Side-chain substitutions in a nanobody designed against a bacterial ferredoxin-like subunit

The target is the delta subunit of a bacterial 2-oxoglutarate/2-oxoacid ferredoxin oxidoreductase, a ferredoxin-like 4Fe-4S binding protein. The site combines a hydrophobic helical patch, its flanking loops and a strand bearing charged side chains.

Target sequence: MTRQVKRWKVPQGHVYVSDDICKGCGFCIEYCPRNVLAPAKRFNVKGYHPPEVVDADACVMCGFCELVCPDFAIWTEKQTSSGGDEPGEAAHHQNTEDPKTR

The binder is a 122-residue nanobody with the starting sequence: QVQLVESGGGMVQPGGSLRLSCAASGFTYDDSTESWVRRAPGKGPEWVSTIDVDDGETYYADSVKGRFTISRDNAKNTLYLQMNSLKPEDTALYYCARIARSRYSNERSSHWGQGTQVTVSS

Co-folded model of the target and the binder:
Amino acid sequence: MTRQVKRWKVPQGHVYVSDDICKGCGFCIEYCPRNVLAPAKRFNVKGYHPPEVVDADACVMCGFCELVCPDFAIWTEKQTSSGGDEPGEAAHHQNTEDPKTR
Amino acid sequence: QVQLVESGGGMVQPGGSLRLSCAASGFTYDDSTESWVRRAPGKGPEWVSTIDVDDGETYYADSVKGRFTISRDNAKNTLYLQMNSLKPEDTALYYCARIARSRYSNERSSHWGQGTQVTVSS
């Protein structure tokens, strides 16, 4: 059984998706007030298309995607540091040797 | 046991104002956000506004920006929505909702009130 958590940078933090627990209901996509999300082309282990971020700059960290998700497969977390994040919308967590990293 | 109870709804003419309250009681988690969500007749839930309890930042749907203000009284554990310049399209059942997550265990819970009706009609 493979667990994967995907992470996307958005203006004020990150959006996370836990692929394996998503059941593909589409609520987070349909009800996102900024149209940040769409179904991914990948399938999770249950055969569903989890959500992915397709317009990161539109995200306002409202948390509504988490609120409407019956499985809690998607959530947001605000950035708490002043450091810059790596570019990329679908980047996984990664420990880097960027000179700005503490 | 966590409970959310909304109040302050009613009938008002266009251009009028209402203030909704949401009293919360019971267990609270370290991380939480509180939101107002509305359902107009025949429609799905529509996000209205969110406040981050930790830093006090507020967020609004475009349809209510400049007219609605979310706020919180931490001492009373009460969430508010001040609604000004009301329009007929604001007619809906308004719910408060809370996402609480234990930072320690990554367990999450969502809670919804029963809603308070707002009707904007001349």

All structures and effects on binding described here are computed predictions, not laboratory measurements. Numbering is sequential along each chain and follows no antibody scheme.

In the starting model, binder Val37, Pro45 and Trp47 gather around target Phe64, while binder Ala97, Ile99 and Trp112 rest against target Leu67. The binding loops CDR2 and CDR3 form salt bridges with target Lys78 and Glu77, respectively. Each variant is made from, and compared with, the best design so far, called the reference.

Variant 1 changes Glu57 to Asp and Arg108 to Leu, and scores far below the reference. Originally, Glu57 in CDR2 pairs with target Lys78, and Arg108 in CDR3 lies against target Phe72 and Trp75. Asp has a shorter reach, and Leu lacks the cationic group that suits aromatic rings. Either could matter, but the variant has no reliable pose to examine.

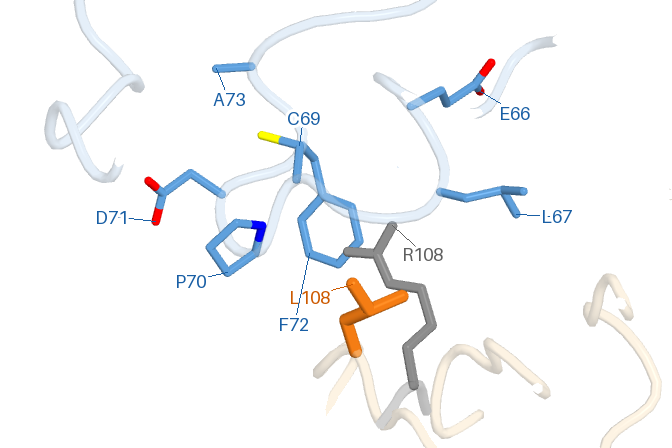
Arg108 to Leu near target Glu66, Leu67 and Phe72, with the old side chain gray, the new one orange and target residues blue. Dashes in these pictures mark polar contacts in a single prediction; the text follows the consensus of the predictions, so the two can differ.

Variant 2 combines Thr50 to Tyr, Glu57 to Trp and Ser110 to Phe. Predicted binding is much weaker. In the reference, Thr50 in CDR2 hydrogen-bonds to the backbone of target Cys62, and Ser110 in CDR3 grazes target Leu67 and Phe72. Three new aromatic rings may crowd the interface, although their placement is uncertain.

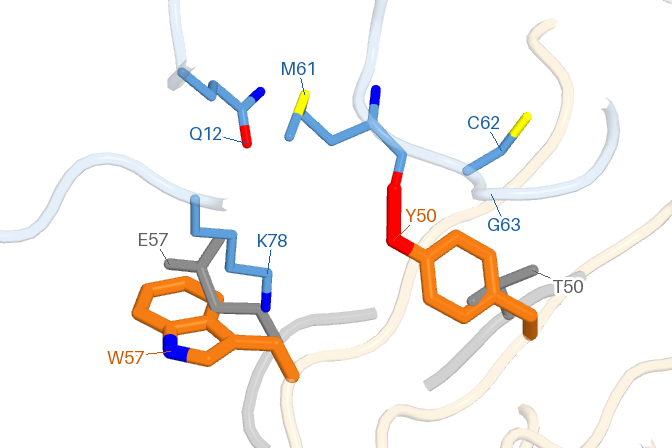
Thr50 to Tyr and Glu57 to Trp beside target Gln12, Cys62 and Lys78.

With Ser35 to Arg, Glu57 to Arg and Tyr59 to Phe, variant 3 scores below the reference. No dependable complex emerges, so the reasons are inferred. Arg35 adds bulk in CDR1 where Ser skims target Cys62 and Leu67, and Arg57 would face the like charge of target Lys78. Phe59 in CDR2 lacks a hydroxyl to maintain the hydrogen bond to target Gln12.

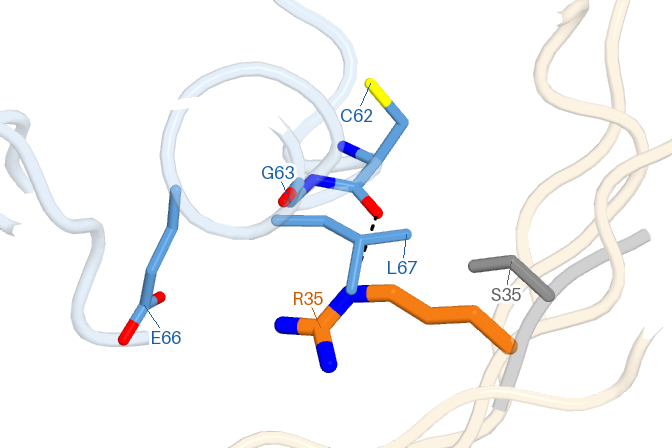
Ser35 to Arg near target Cys62, Gly63, Glu66 and Leu67.

Variant 4 alters CDR3 through Arg101 to Ser, Arg108 to Thr and Ser110 to Asn, and its predicted binding is far weaker. Its geometry is unresolved. Short neutral side chains probably cannot replace the salt bridge from Arg101 to target Glu77, or the broad contact of Arg108 with target Phe72 and Trp75.

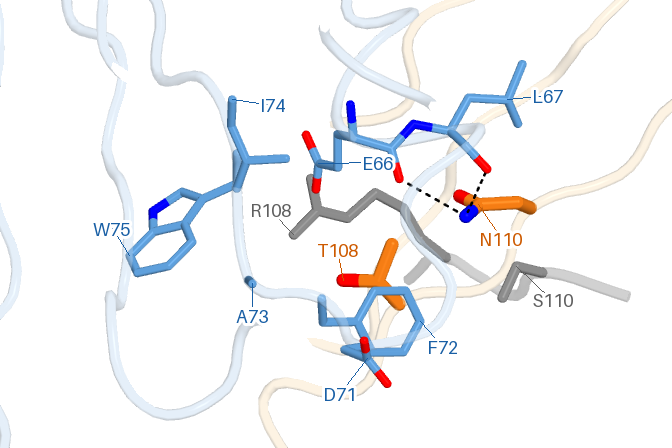
Arg108 to Thr and Ser110 to Asn beside target Glu66, Leu67, Phe72 and Trp75.

Variant 5 carries Glu57 to Gly and Ile99 to Asn. It scores about level with the reference and is not adopted. Gly57 gives up the salt bridge to target Lys78. In CDR3, Asn99 loses the contact with target Phe72, still meets target Glu66 and Leu67, and adds a hydrogen bond to the backbone of target Gly63. Either the lost contacts matter little or the new bond offsets them.

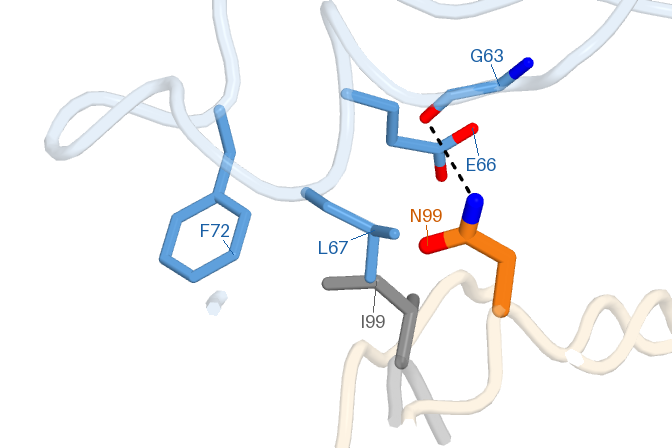
Ile99 to Asn among target Gly63, Glu66, Leu67 and Phe72.

In variant 6, Thr50 to Trp and Arg108 to Tyr make predicted binding much weaker. No trustworthy pose is found. The indole of Trp50 may be too large for the space beside target Cys62, while Tyr108 offers a ring to the target's aromatic residues but gives up the positive charge.

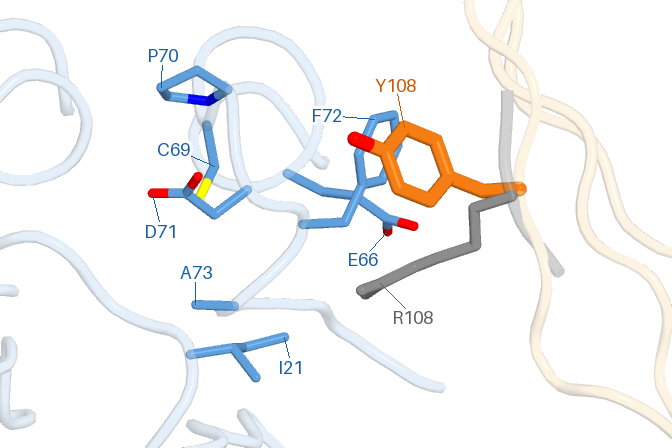
Arg108 to Tyr, overlaid on the reference pose, near target Glu66, Asp71 and Phe72.

Variant 7 changes Thr50 to Val and Arg108 to Ser, and it scores far below the reference. Val resembles Thr in size but has no hydroxyl for the backbone of target Cys62, and Ser seems too short to cover target Phe72 and Trp75. The pose is uncertain, and the two effects cannot be separated.

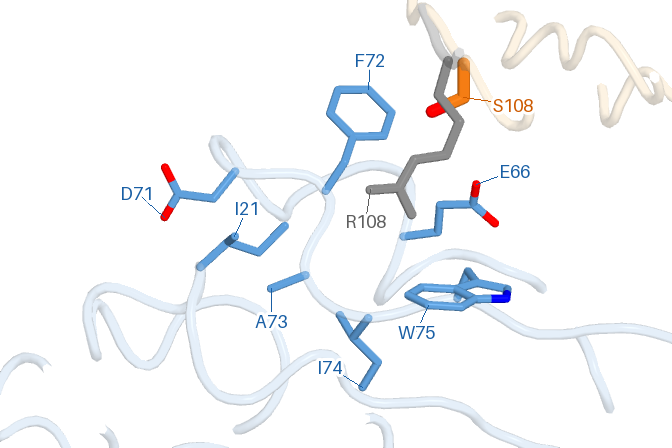
Arg108 to Ser, overlaid on the reference pose, near target Glu66, Phe72 and Trp75.

Variant 8 introduces Arg101 to Glu, Ser109 to Arg and Ser110 to Thr. Its predicted binding is far weaker. Glu101 would turn the attraction to target Glu77 into repulsion, and Arg109 puts a long chain where Ser only brushes target Phe72. Both are plausible costs, though no well-defined complex confirms them.

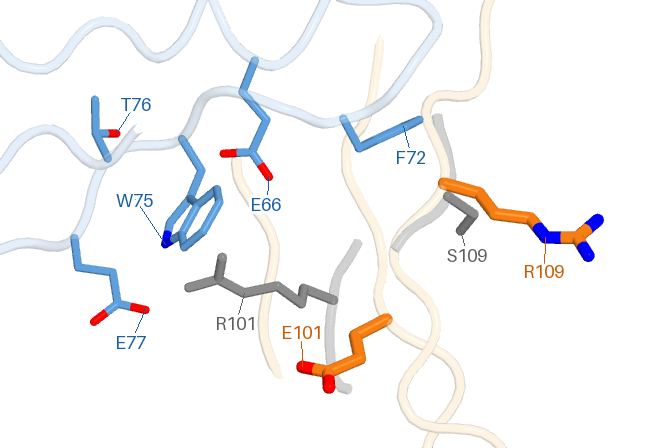
Arg101 to Glu and Ser109 to Arg, overlaid on the reference pose, near target Phe72, Trp75 and Glu77.

Variant 9 pairs Glu57 to Gln with Ser110 to Lys and scores above the reference. Gln57 trades the salt bridge for glancing contact with target Gln12 and Lys78. Lys110, reaching much farther than Ser, lies along target Leu67 and Phe72 and hydrogen-bonds to the backbone of target Glu66, Leu67 and Cys69. A hydrocarbon stem ending in an amine suits a hydrophobic patch edged by carbonyls, which may explain the gain, although neither substitution is tested alone.

Both are carried forward. The new reference sits in a shifted pose, where binder Arg108 forms salt bridges with target Glu66 and Glu77, rests on target Trp75 and hydrogen-bonds to the backbone of target Thr76.

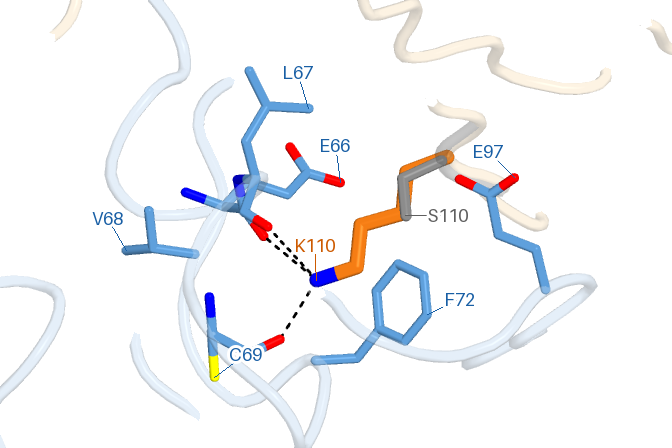
Ser110 to Lys, with the earlier binder overlaid on this variant's pose, near target Glu66, Leu67, Cys69 and Phe72.

For variant 10, Ser35 to Arg and Ala97 to Gln, predicted binding is much weaker. Both original side chains are small and close to target Leu67, with Ala97 at the base of CDR3 directly against it. Larger polar groups probably fit poorly there, though the variant cannot be placed with confidence.

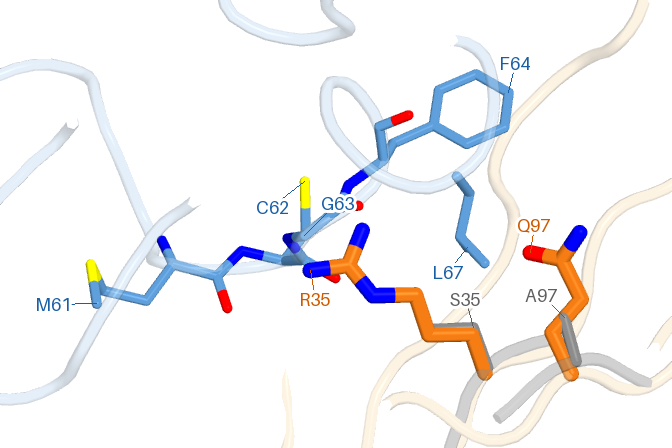
Ser35 to Arg and Ala97 to Gln, overlaid on the reference pose, near target Cys62, Phe64 and Leu67.

Variant 11 contains Thr50 to Ile, Gln57 to Asp and Glu107 to Gln, and scores far below the reference. The binder shifts, and Ile50 touches target Cys62 without the backbone hydrogen bond. Asp57 forms a salt bridge with target Lys78, while Gln107 in CDR3 loses faint contacts with target His92 and Gln94. The added ion pair is evidently insufficient, and the missing Thr50 hydroxyl is one possible cost.

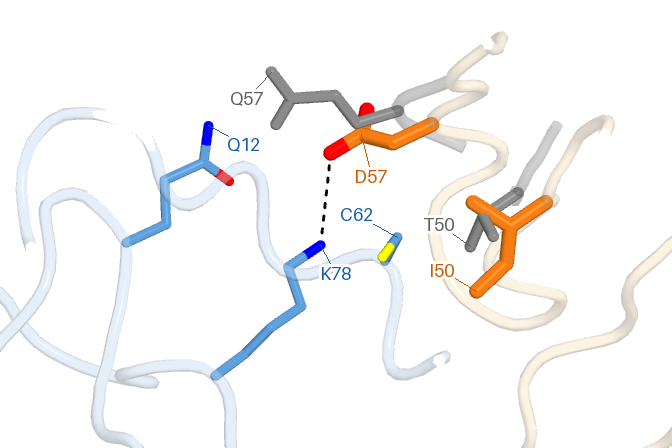
Thr50 to Ile and Gln57 to Asp beside target Gln12, Cys62 and Lys78.

Asp52 to Glu and Arg108 to Leu, in variant 12, give far weaker predicted binding. No reliable arrangement results. Lengthening Asp52 in CDR2 may disturb its salt bridge with target Lys78, and the Leu side chain cannot make the polar contacts of Arg108 with target Glu66, Thr76 and Glu77.

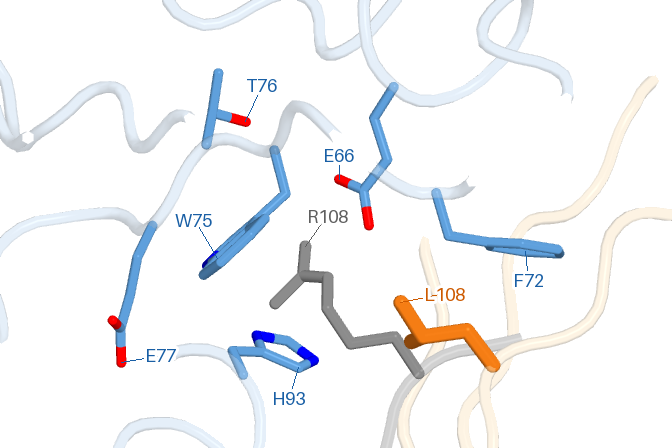
Arg108 to Leu near target Glu66, Trp75, Thr76 and Glu77.

Variant 13, with Gln57 to Pro and Arg108 to Ile, scores far below the reference. Gln57 has little target contact to lose, but Pro could distort the CDR2 backbone. Ile108 would leave target Glu66 and Glu77 without a charged partner at this position. Both readings are tentative because the pose is undetermined.

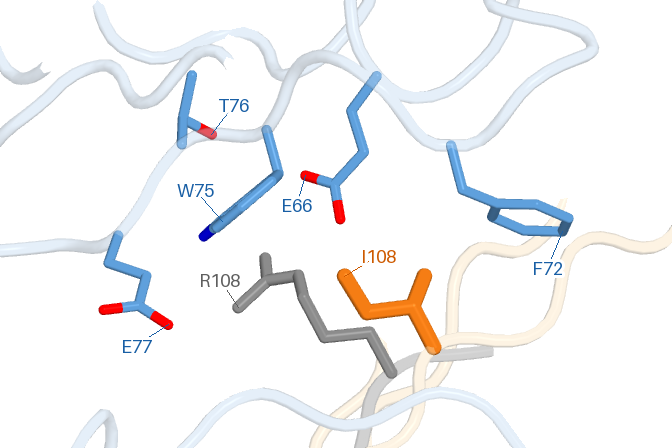
Arg108 to Ile near target Glu66, Phe72, Trp75 and Glu77.

Variant 14 combines Thr33 to Gln, Ile99 to Leu and Asn106 to Gly. Predicted binding is stronger. Thr33 in CDR1 has no lasting target contact, whereas the longer Gln hydrogen-bonds to the backbone of target Met61. Leu99, branching farther from the backbone than Ile, keeps contact with target Glu66 and Leu67 and also meets target Gly63. Gly106 in CDR3 sheds a marginal contact with target Glu89. The new bond and broader packing may both contribute, and all three substitutions enter the reference.

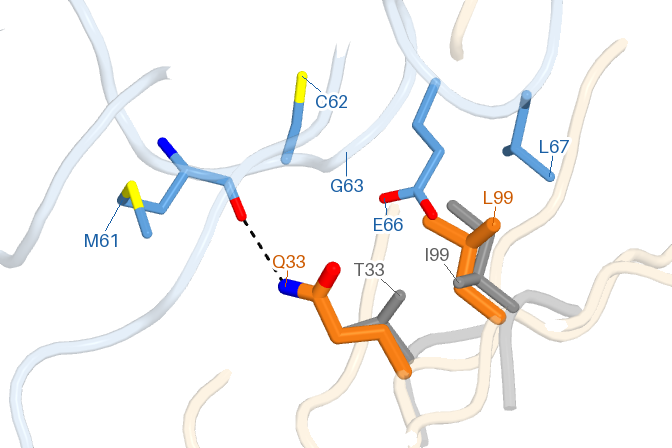
Ile99 to Leu and Thr33 to Gln beside target Met61, Gly63, Glu66 and Leu67.

Variant 15 changes Arg108 to Val and His111 to Tyr, and scores far below the reference. Val108 touches target Phe72 in place of the contacts with target Glu66, Trp75 and Thr76, and Tyr111 loses a slight contact with target Asn95. As the binder moves, its Arg101 switches from target Glu77 to Glu66, and its Lys110 loses the hydrogen bond to target Leu67. This suggests that Arg108 helps to position the rest of CDR3.

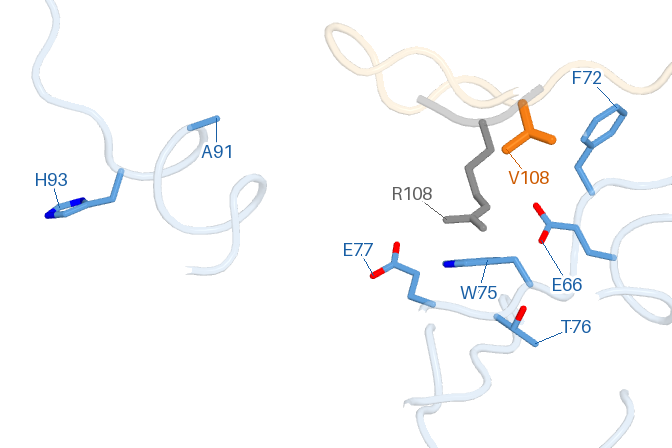
Arg108 to Val among target Glu66, Phe72, Trp75, Thr76 and Glu77.

With Leu99 to His and Arg108 to Leu, variant 16 has much weaker predicted binding. His99 meets the same target residues as Leu. Leu108 settles on target Phe72 and gives up target Glu66, Trp75 and Thr76, making it the likelier cause. In the altered pose, binder Arg101 gains contact with target Trp75, apparently without making up the loss.

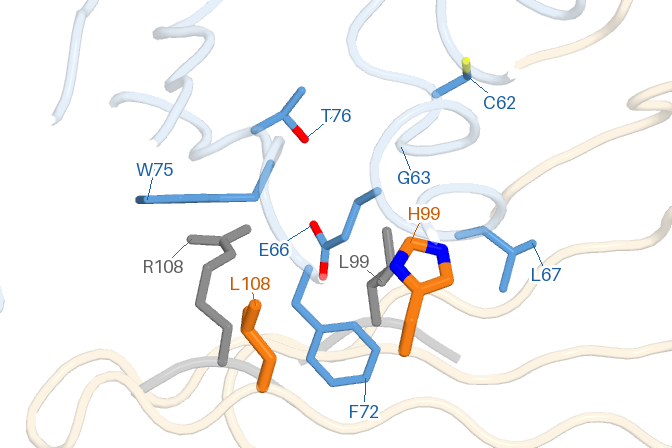
Arg108 to Leu and Leu99 to His near target Gly63, Glu66, Leu67, Phe72 and Trp75.

Variant 17 carries Ser105 to His and Lys110 to Tyr. It scores far below the reference and yields no credible pose. Ser105 in CDR3 has no persistent target contact, so suspicion falls on position 110, where a rigid ring is unlikely to reproduce the bonds of Lys to the backbone of target Glu66, Leu67 and Cys69.

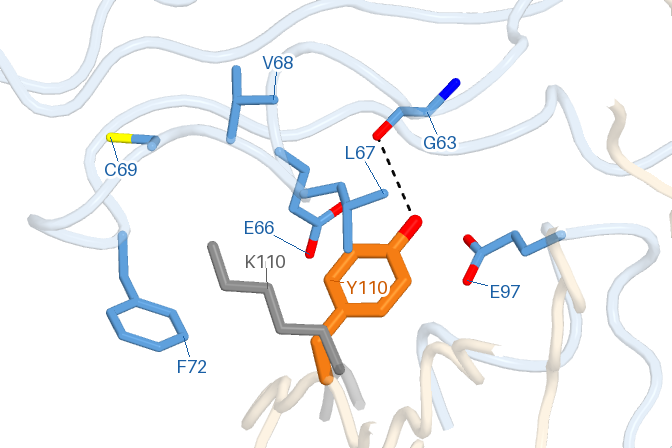
Lys110 to Tyr beside target Glu66, Leu67, Cys69 and Phe72.

In variant 18, Ser35 to Gly, Gly106 to Asn and Lys110 to Glu leave predicted binding far weaker. The first two affect positions with little target contact, though they may alter flexibility. The Glu110 carboxylate cannot donate hydrogen bonds to the target's carbonyls and may be repelled by target Glu66. The complex is too uncertain to check this.

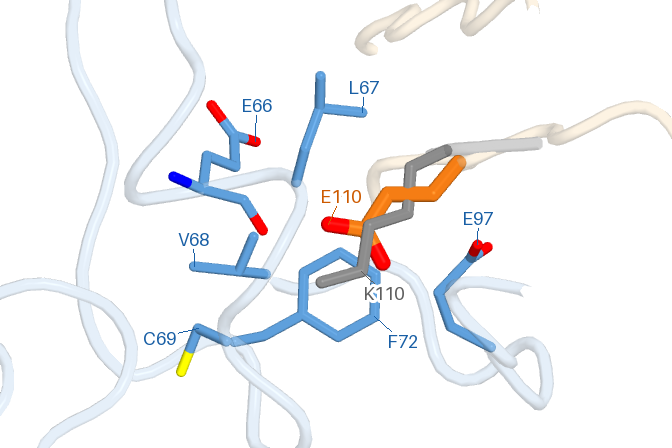
Lys110 to Glu, overlaid on the reference pose, near target Glu66, Leu67, Cys69 and Phe72.

Variant 19 changes Asp54 to Asn and Tyr59 to Leu, and scores above the reference. In CDR2, Asn54 loses a faint contact with target Lys78, and Leu59 exchanges the hydrogen bond to target Gln12 for nonpolar contact with target Val60 and Cys62. The pose adjusts, and binder Gln57 now hydrogen-bonds to target Gln12 and Lys78. The smaller Leu may let the loop seat better, although its effect is not isolated. Both substitutions are kept.

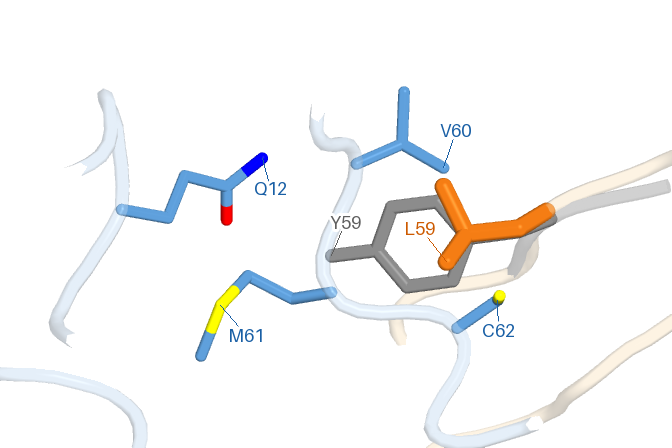
Tyr59 to Leu near target Gln12, Val60, Met61 and Cys62.

Variant 19 is the best design overall, with predicted binding far stronger than at the start. It carries Thr33 to Gln, Asp54 to Asn, Glu57 to Gln, Tyr59 to Leu, Ile99 to Leu, Asn106 to Gly and Ser110 to Lys.

Final sequence: QVQLVESGGGMVQPGGSLRLSCAASGFTYDDSQESWVRRAPGKGPEWVSTIDVNDGQTLYADSVKGRFTISRDNAKNTLYLQMNSLKPEDTALYYCARLARSRYSGERSKHWGQGTQVTVSS

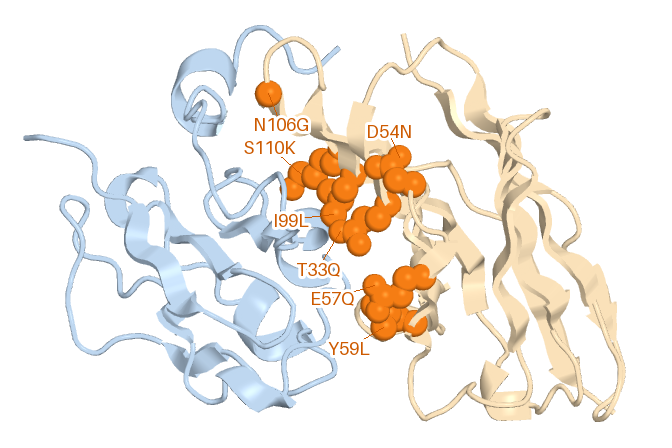
The final complex, with the target pale blue, the binder pale orange and side chains that differ from the start as orange spheres.

The predictions favor a binder that covers the target's hydrophobic helix and surrounds it with polar contacts, many to exposed backbone. Binder Val37, Pro45 and Trp47 cover target Phe64, while Ala97, Leu99 and Trp112 cover target Leu67. In CDR3, the preferred side chains are long and positive: Arg108 for target Glu66, Trp75, Thr76 and Glu77, Arg101 for target Glu77, and Lys110 for the carbonyls of target Glu66 and Cys69. Along the target loop from Val60 to Cys62, the favored set is an aliphatic Leu59 with Gln33 and Thr50 as backbone partners. Binder Asp52 and Asp55 pair with target Lys78, leaving position 57 free to be a neutral amide.

The predictions disfavor designs that replace Arg108 with an uncharged residue, remove or reverse the charge at 101 or 110, exchange Thr50 for a nonpolar or aromatic residue, or put large side chains at 35 and 97. Because every variant combines substitutions, these preferences are inferences, best supported where the pattern recurs, as at binder positions 50 and 108.